The target is the cold-shock protein of Desulfonema ishimotonii.

Target sequence: MMIGRVKWFNKDKGYGFIETETYQHVFVHYTCIENGCGIQGLQENEQVMIDEIRRSVQGLQATQVRRVKMRA

Starting nanobody, numbered sequentially along the chain: QVQLQESGGGLVQPGGSLRLSCAASGLISGIIVMSWYRQAPGKERELVATTVTTIGVTQYADSVKGRFTISRDNAKNTVSLQMNSLKPEDTAVYYCNLDILRGGRVYDYWGQGTQVTVSS

The two are predicted to dock like this:
């Protein structure tokens, strides 16, 4: 479990990358976003919690992500 | 350099079936998203089906759900689209798309397209 910031998210394809505090890049598909908004997913620079990560030879992939709610 | 080769297009009667294939060649490393898009004359290109290699997620356009099935052979970097119960509205050029995601970047590749025509 770690905090990350959305580096970019392609709303037409429904996926993107989150950059962690340790500068790792973690792939996220919109279906892995808890209470997401469908394929349009996440906003660039949005802070998120990565609850589960799969590690493989292909890279890091988030299997569960939550949006972090912050007071305005 | 990655190259994509589509095959399986053609002319078919309404209610018929076709199976499209897309083979990827070259050095492929990273998370892979393989998709089929289509473009009919005078229309914008639209996503038909997609699959993500590491999580097994598939996604279909509403207009093809229950009729089309995307499948993948990981050993050969090949994706197929089984198209059943074809309708004239499915007539289009079908394009294979491969995105390789590595290090926070996307490497995007497209095939040349294969024509599918559904007509009596």

All structures and effects described here are model predictions, and none has been tested by experiment.

The first mutant gives the binder histidine in place of Val57, serine in place of Asp99, isoleucine in place of Arg105 and glycine in place of Asp108. The CDR2 valine rests against target His29 and Thr31. In CDR3, the arginine grazes target Phe17, both aspartates form salt bridges with target Lys13, and Asp99 hydrogen-bonds to target Tyr15. The mutant is predicted to bind more weakly, so the starting design remains the baseline. No reliable pose emerges, but removing the lysine's acidic partners is a plausible cause.

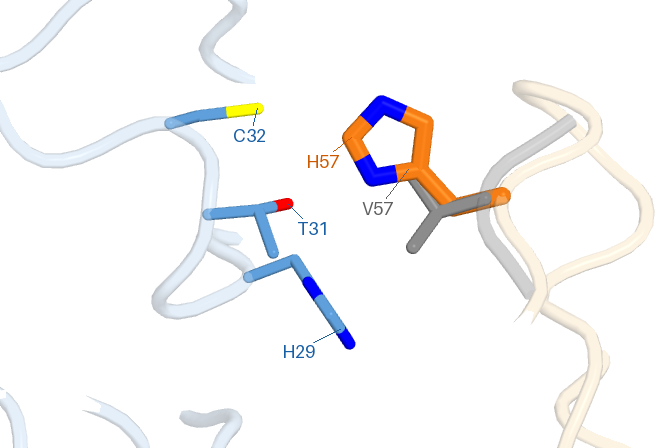
Histidine in place of binder Val57, overlaid on the earlier pose near target His29 and Thr31, with the old side chain gray, the new one orange and target residues blue. Each close-up shows one of several predicted models, with close polar atoms joined by dashes; the discussion ignores those that don't recur across predictions.

Next come tyrosine in place of Ile32, a CDR1 residue without steady target contact, and alanine in place of Leu101, which reaches from CDR3 to target Tyr15, Phe17 and Phe27. The pair is expected to enhance affinity and joins the baseline. Alanine keeps both phenylalanine contacts, binder Val106 now meets target Tyr15, and the new tyrosine has no steady partner. A small residue may let CDR3 settle better on these aromatic rings.

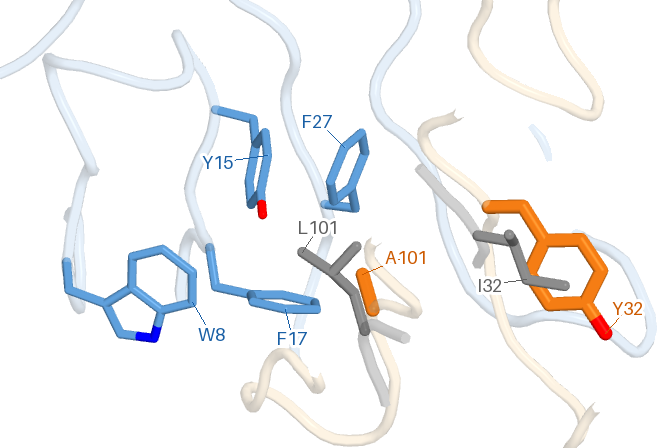
Alanine in place of binder Leu101 and tyrosine in place of Ile32, with target Tyr15, Phe17 and Phe27.

Now consider tyrosine in place of Ala101, which touches target Phe17 and Phe27, and leucine in place of Arg102, which brushes Phe17. These mutations are predicted to weaken binding. The tyrosine hydrogen-bonds to target His25 but leaves Phe27, possibly a poor exchange, and the leucine makes no lasting contact.

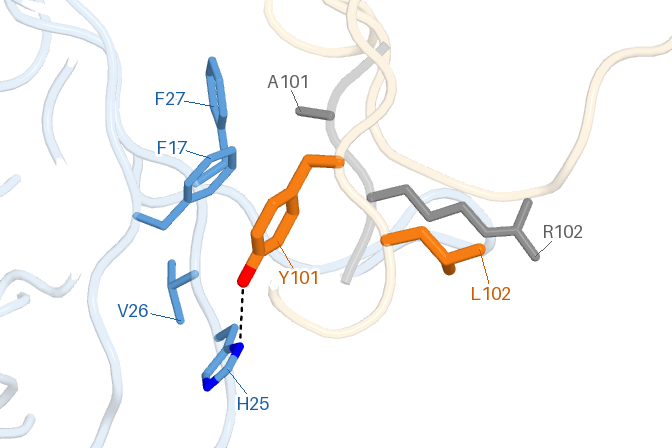
Tyrosine in place of binder Ala101 and leucine in place of Arg102, with target Phe17, His25 and Phe27.

Tyrosine in place of Ala101 appears again, with methionine in place of Gly103, which skims target His25. This mutant is predicted to bind more weakly. The methionine finds no steady partner, while the tyrosine retains both target phenylalanines and some CDR2 contacts vanish. Bulk at position 101 therefore seems a better explanation for both tyrosine mutants than losing Phe27.

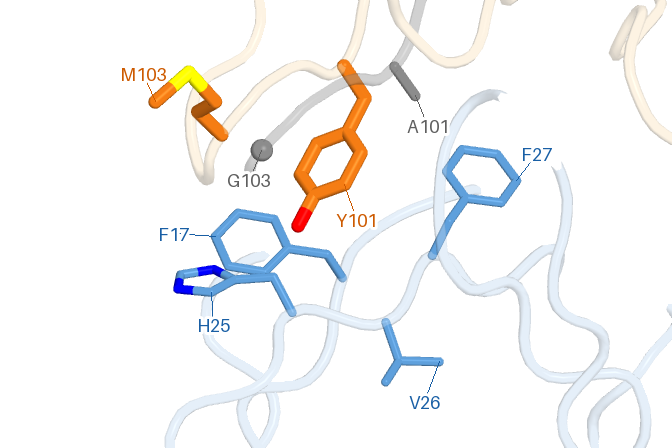
Tyrosine in place of binder Ala101 and methionine in place of Gly103, with target Phe17, His25 and Phe27.

Another mutant has alanine in place of Ser29, leucine in place of Gly30, proline in place of Val57 and lysine in place of Ala101. The serine and glycine graze target Gln58, the valine meets target Thr31, and Ala101 sits on the phenylalanines. Together they are expected to reduce affinity. The pose shifts, the lysine leaves the rings, and binder Tyr32 moves onto them as Ile31 loses its contacts. A long, charged side chain probably suits this nonpolar patch poorly.

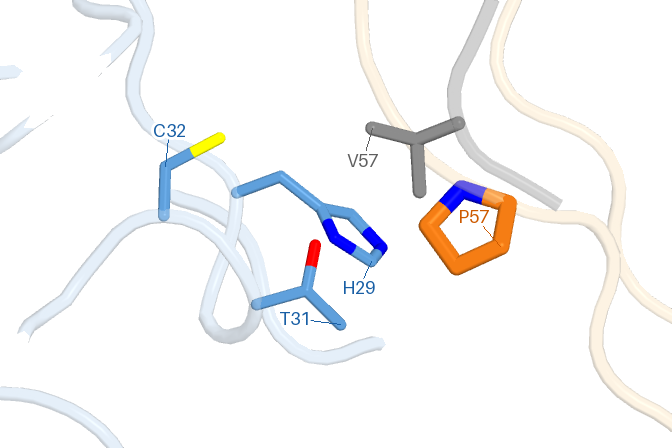
Proline in place of binder Val57, with target His29 and Thr31.

Take serine in place of Thr54, which leans on target Arg54, and alanine in place of Val106, which lies against target Trp8 and Tyr15. This mutant is predicted to bind much more tightly and becomes the baseline. The serine hydrogen-bonds to target Gln61 and makes a backbone hydrogen bond with Arg54, while the alanine stays on Trp8. Binder Ser29 also gains a hydrogen bond to the backbone of target Val57. Trimming the branched side chains may allow a closer fit, though their contributions cannot be separated.

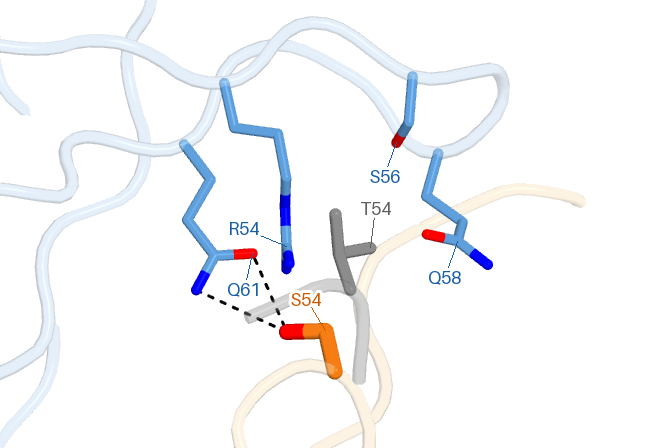
Serine in place of binder Thr54, with target Arg54 and Gln61.

In CDR3, valine in place of Arg102 and valine in place of Ala106 alter residues that brush target Phe17 and rest on target Trp8, respectively. The combination is predicted to weaken binding. Both contacts persist, and although binder Gln59 leaves target Ile39, the contacts offer no clear explanation.

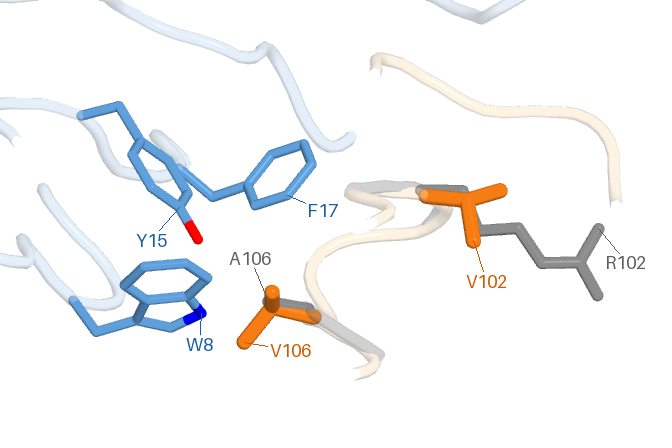
Valine in place of both binder Ala106 and Arg102, with target Trp8, Tyr15 and Phe17.

Histidine in place of Ser29 is paired with arginine in place of Ser54. The former serine bonds to the target's Val57 backbone, the latter to its Arg54 and Gln61. The mutant is predicted to bind far more weakly. Histidine loses the backbone bond. The new arginine hydrogen-bonds to target Ser56 and Gln58 but lies near the target's own Arg54, so charge repulsion may contribute.

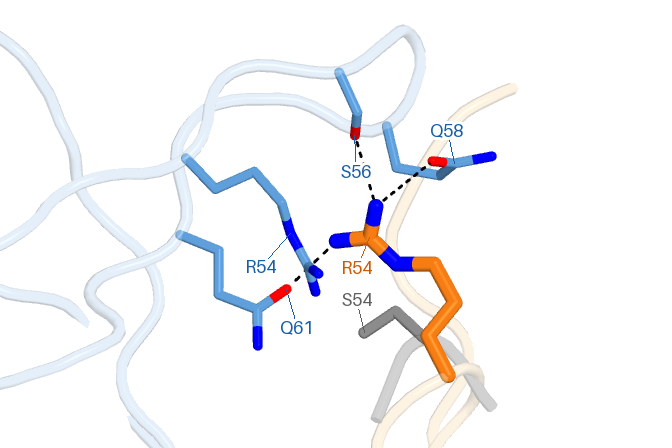
Arginine in place of binder Ser54, with target Arg54, Ser56 and Gln58.

The next mutant carries threonine in place of Ile28, isoleucine in place of Tyr32, threonine in place of Ser54 and serine in place of Ala106. Neither CDR1 residue has a steady partner, whereas Ser54 bonds to target Arg54 and Gln61, and Ala106 touches target Trp8. The set is expected to reduce affinity sharply. Binder Thr54 bonds to target Gln58 instead of Gln61, Ser106 bonds to target Tyr15, and binder Ser29 loses its hydrogen bond. New hydrogen bonds apparently need not repay those displaced.

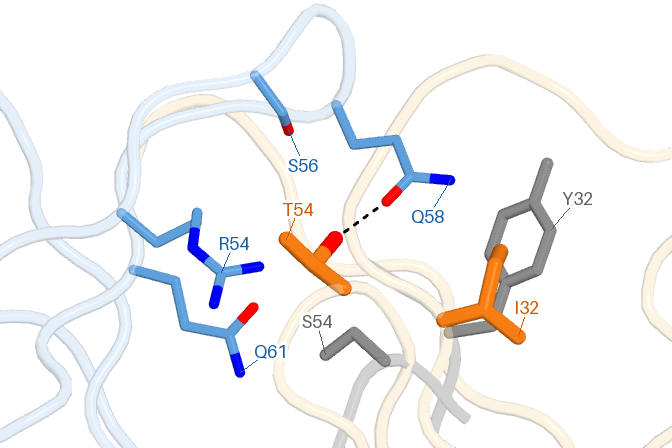
Threonine in place of binder Ser54 and isoleucine in place of Tyr32, with target Arg54, Gln58 and Gln61.

Consider isoleucine in place of Val33, glutamate in place of Ser35, valine in place of Ile55 and serine in place of Asp108. Val33 contacts target Tyr15 and Phe27, Ile55 meets target His29, and the others lightly touch target Lys13. These mutations are predicted to weaken binding greatly. The glutamate forms a salt bridge with Lys13, but binder Tyr37 loses that lysine, and Val55 trades target His29 for Gln61. The lost packing may outweigh the added charge pair.

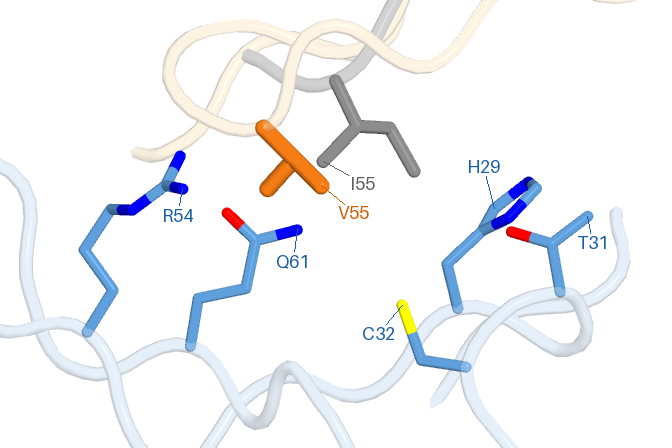
Valine in place of binder Ile55, with target His29 and Gln61.

Alanine in place of Gly30 comes with asparagine in place of Thr50, lysine in place of Val52 and valine in place of Ile55. Gly30 grazes target Gln58 and Thr50 target Lys13; Val52 and Ile55 press on target His29, with Val52 also reaching target Phe27. This mutant is predicted to bind much more weakly. Its pose is uncertain, but burying a charge against those rings could be costly.

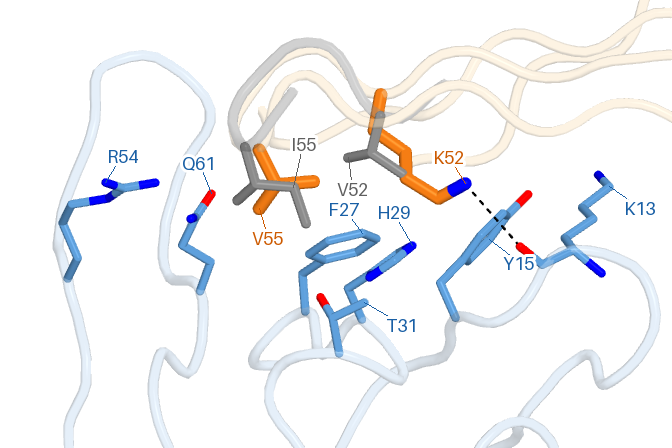
Lysine in place of binder Val52 and valine in place of Ile55, with target Phe27 and His29.

Another combination puts leucine in place of Gly30, tryptophan in place of Ile31, phenylalanine in place of Gln59 and asparagine in place of Gly103. Gly30 skims target Gln58, Ile31 fits against target Phe27, Gln58 and Gln61, Gln59 meets target Ile39, and Gly103 makes a backbone hydrogen bond with target His25. The mutations are expected to reduce affinity markedly. The binder cannot be placed reliably; since every replacement is larger, crowding is one possibility.

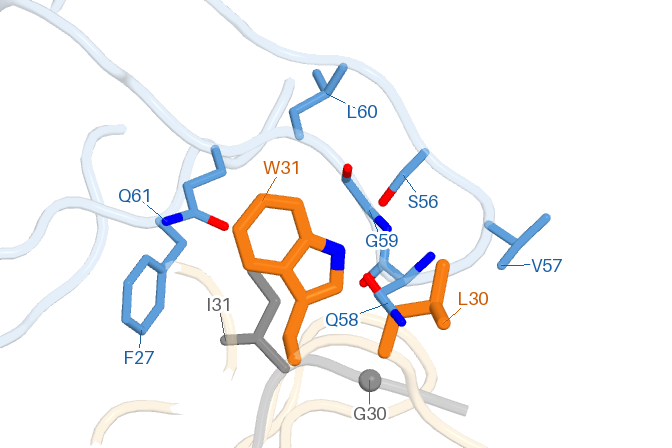
Tryptophan in place of binder Ile31 and leucine in place of Gly30, overlaid on the earlier pose with target Phe27, Gln58 and Gln61.

Now take asparagine in place of Ser29, glutamine in place of Ser54, phenylalanine in place of Gly104 and glutamine in place of Asp108. The serines bond to target Val57, Arg54 and Gln61, the glycine backbone bonds to target Trp8, and the aspartate brushes target Lys13. The mutant is predicted to bind far more weakly. It docks differently, with the phenylalanine on target Phe27 and His29, and Gln108 around target His25. Losing the original hydrogen bonds may undermine the earlier pose.

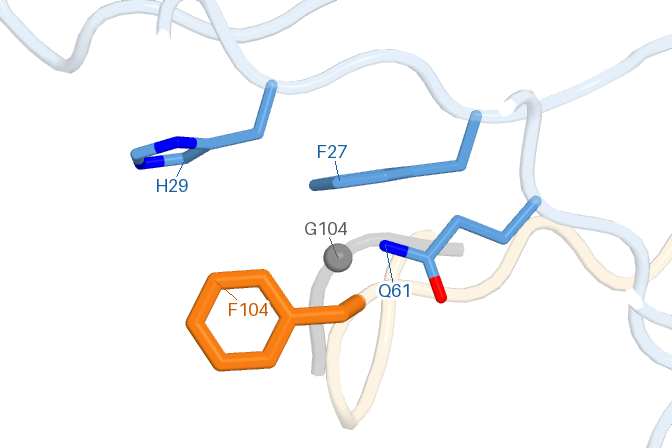
Phenylalanine in place of binder Gly104, with the old binder overlaid on the new pose near target Phe27 and His29.

Next are threonine in place of Val52, valine in place of Thr53, leucine in place of Ile55 and glutamate in place of Asp108. Val52 touches target Phe27 and His29, Thr53 has no steady partner, Ile55 meets target His29, and Asp108 scarcely reaches target Lys13. The set is predicted to strengthen binding and is carried forward. Threonine and leucine both lie against His29, the threonine adding a hydrogen bond, and the longer glutamate forms a salt bridge with Lys13. These gains plausibly outweigh the lost bond between binder Ser54 and target Gln61.

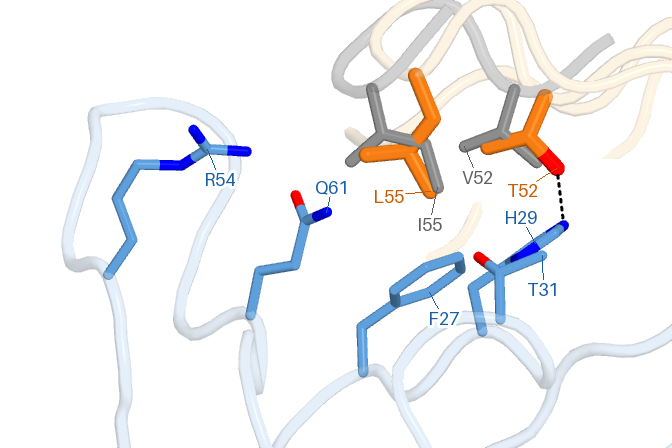
Leucine in place of binder Ile55 and threonine in place of Val52, with target Phe27 and His29.

On this baseline, valine in place of Thr52, isoleucine in place of Leu55 and glycine in place of Val57 alter the residues around target His29, while leucine in place of Ala101 alters the phenylalanine contact. The mutant is predicted to bind much more weakly. Leucine reaches target Tyr15, but His29 loses its hydrogen bond and glycine hardly touches it. Both a looser hold on His29 and bulk at 101 may matter.

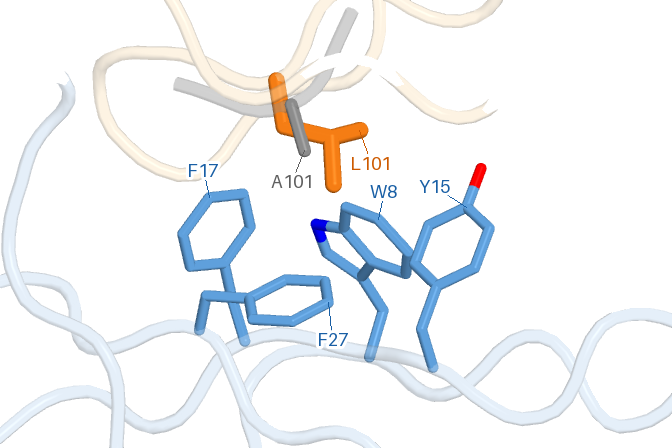
Leucine in place of binder Ala101, with target Tyr15, Phe17 and Phe27.

Lysine in place of Thr52, the hydrogen-bond partner of target His29, accompanies threonine in place of Ala106, which rests on target Trp8. The pair is expected to reduce affinity greatly. As with the earlier lysine at 52, no dependable pose results, suggesting that this site cannot accommodate a long, charged residue.

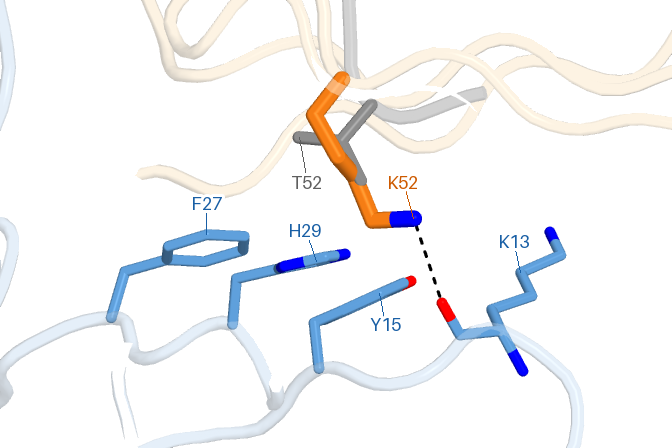
Lysine in place of binder Thr52, with target Phe27 and His29.

In CDR1, consider tryptophan in place of Ser29, which bonds to the target's Val57 backbone, and tyrosine in place of Ser35, which grazes target Lys13. These mutations are predicted to weaken binding. Tryptophan exchanges the hydrogen bond for packing, and the new tyrosine engages Lys13 as binder Tyr37 lets go. The larger rings seem to displace useful contacts.

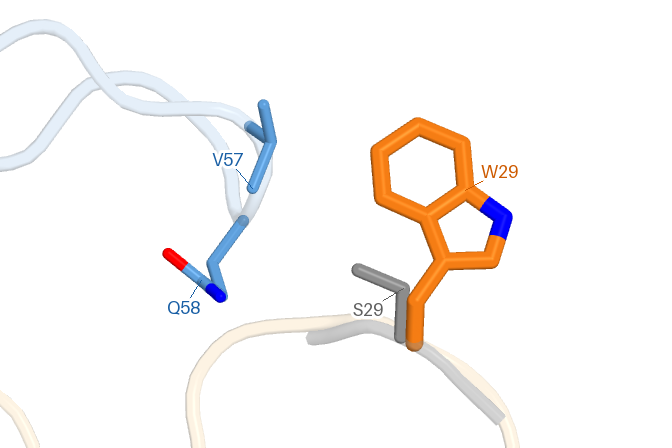
Tryptophan in place of binder Ser29, with target Val57 and Gln58.

Another mutant has isoleucine in place of Leu55, leucine in place of Ala101, arginine in place of Ala106 and aspartate in place of Glu108. The old residues contact the target's His29, phenylalanines, Trp8 and Lys13, respectively. It is predicted to bind far more weakly. Leucine and arginine both reach target Tyr15, but the shorter aspartate loses the salt bridge. That loss and a bulkier CDR3 are likely contributors.

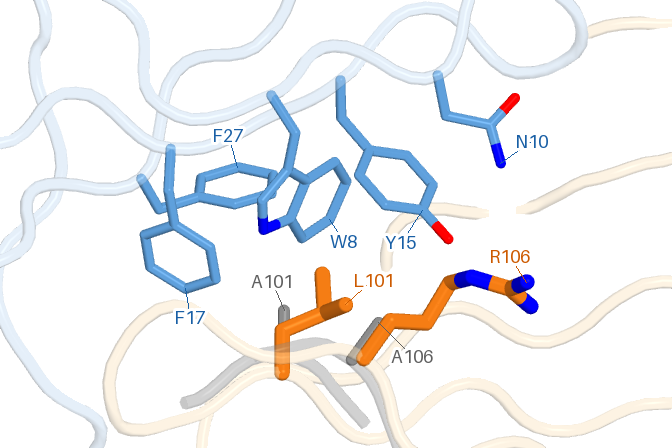
Leucine in place of binder Ala101 and arginine in place of Ala106, with target Trp8, Tyr15, Phe17 and Phe27.

The best design carries Tyr32, Thr52, Val53, Ser54, Leu55, Ala101, Ala106 and Glu108, and is predicted to bind much more tightly than the starting nanobody.

Its sequence: QVQLQESGGGLVQPGGSLRLSCAASGLISGIYVMSWYRQAPGKERELVATTTVSLGVTQYADSVKGRFTISRDNAKNTVSLQMNSLKPEDTAVYYCNLDIARGGRAYEYWGQGTQVTVSS

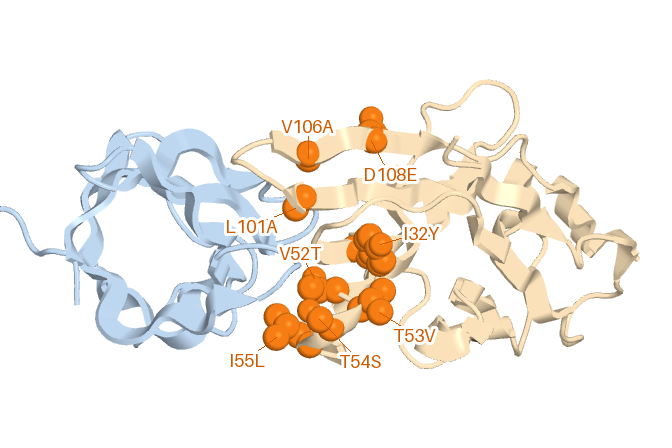
The whole final complex, with the target pale blue, the binder pale orange and side chains that differ from the start as orange spheres.

Against this target, the predictions favor small CDR3 residues over the aromatic surface: Ala101 on target Phe17 and Phe27, Ala106 on target Trp8, and Gly103 and Gly104 making backbone hydrogen bonds. Binder Ile31 and Val33 add nonpolar packing on target Phe27 and Tyr15. Target Lys13 is best served by acidic partners at 99 and 108, with glutamate providing reach at 108. Around target His29, the favored binder residues are a hydrogen-bonding threonine at 52 and aliphatic side chains at 55 and 57, while serines suit positions 29 and 54.

The predictions disfavor bulk at binder positions 29, 54, 101 and 106, positive charge at 52 or 54, and removal of the acids facing target Lys13. Because every mutant combines mutations, these preferences are inferred from recurring patterns, and no single substitution can take the credit.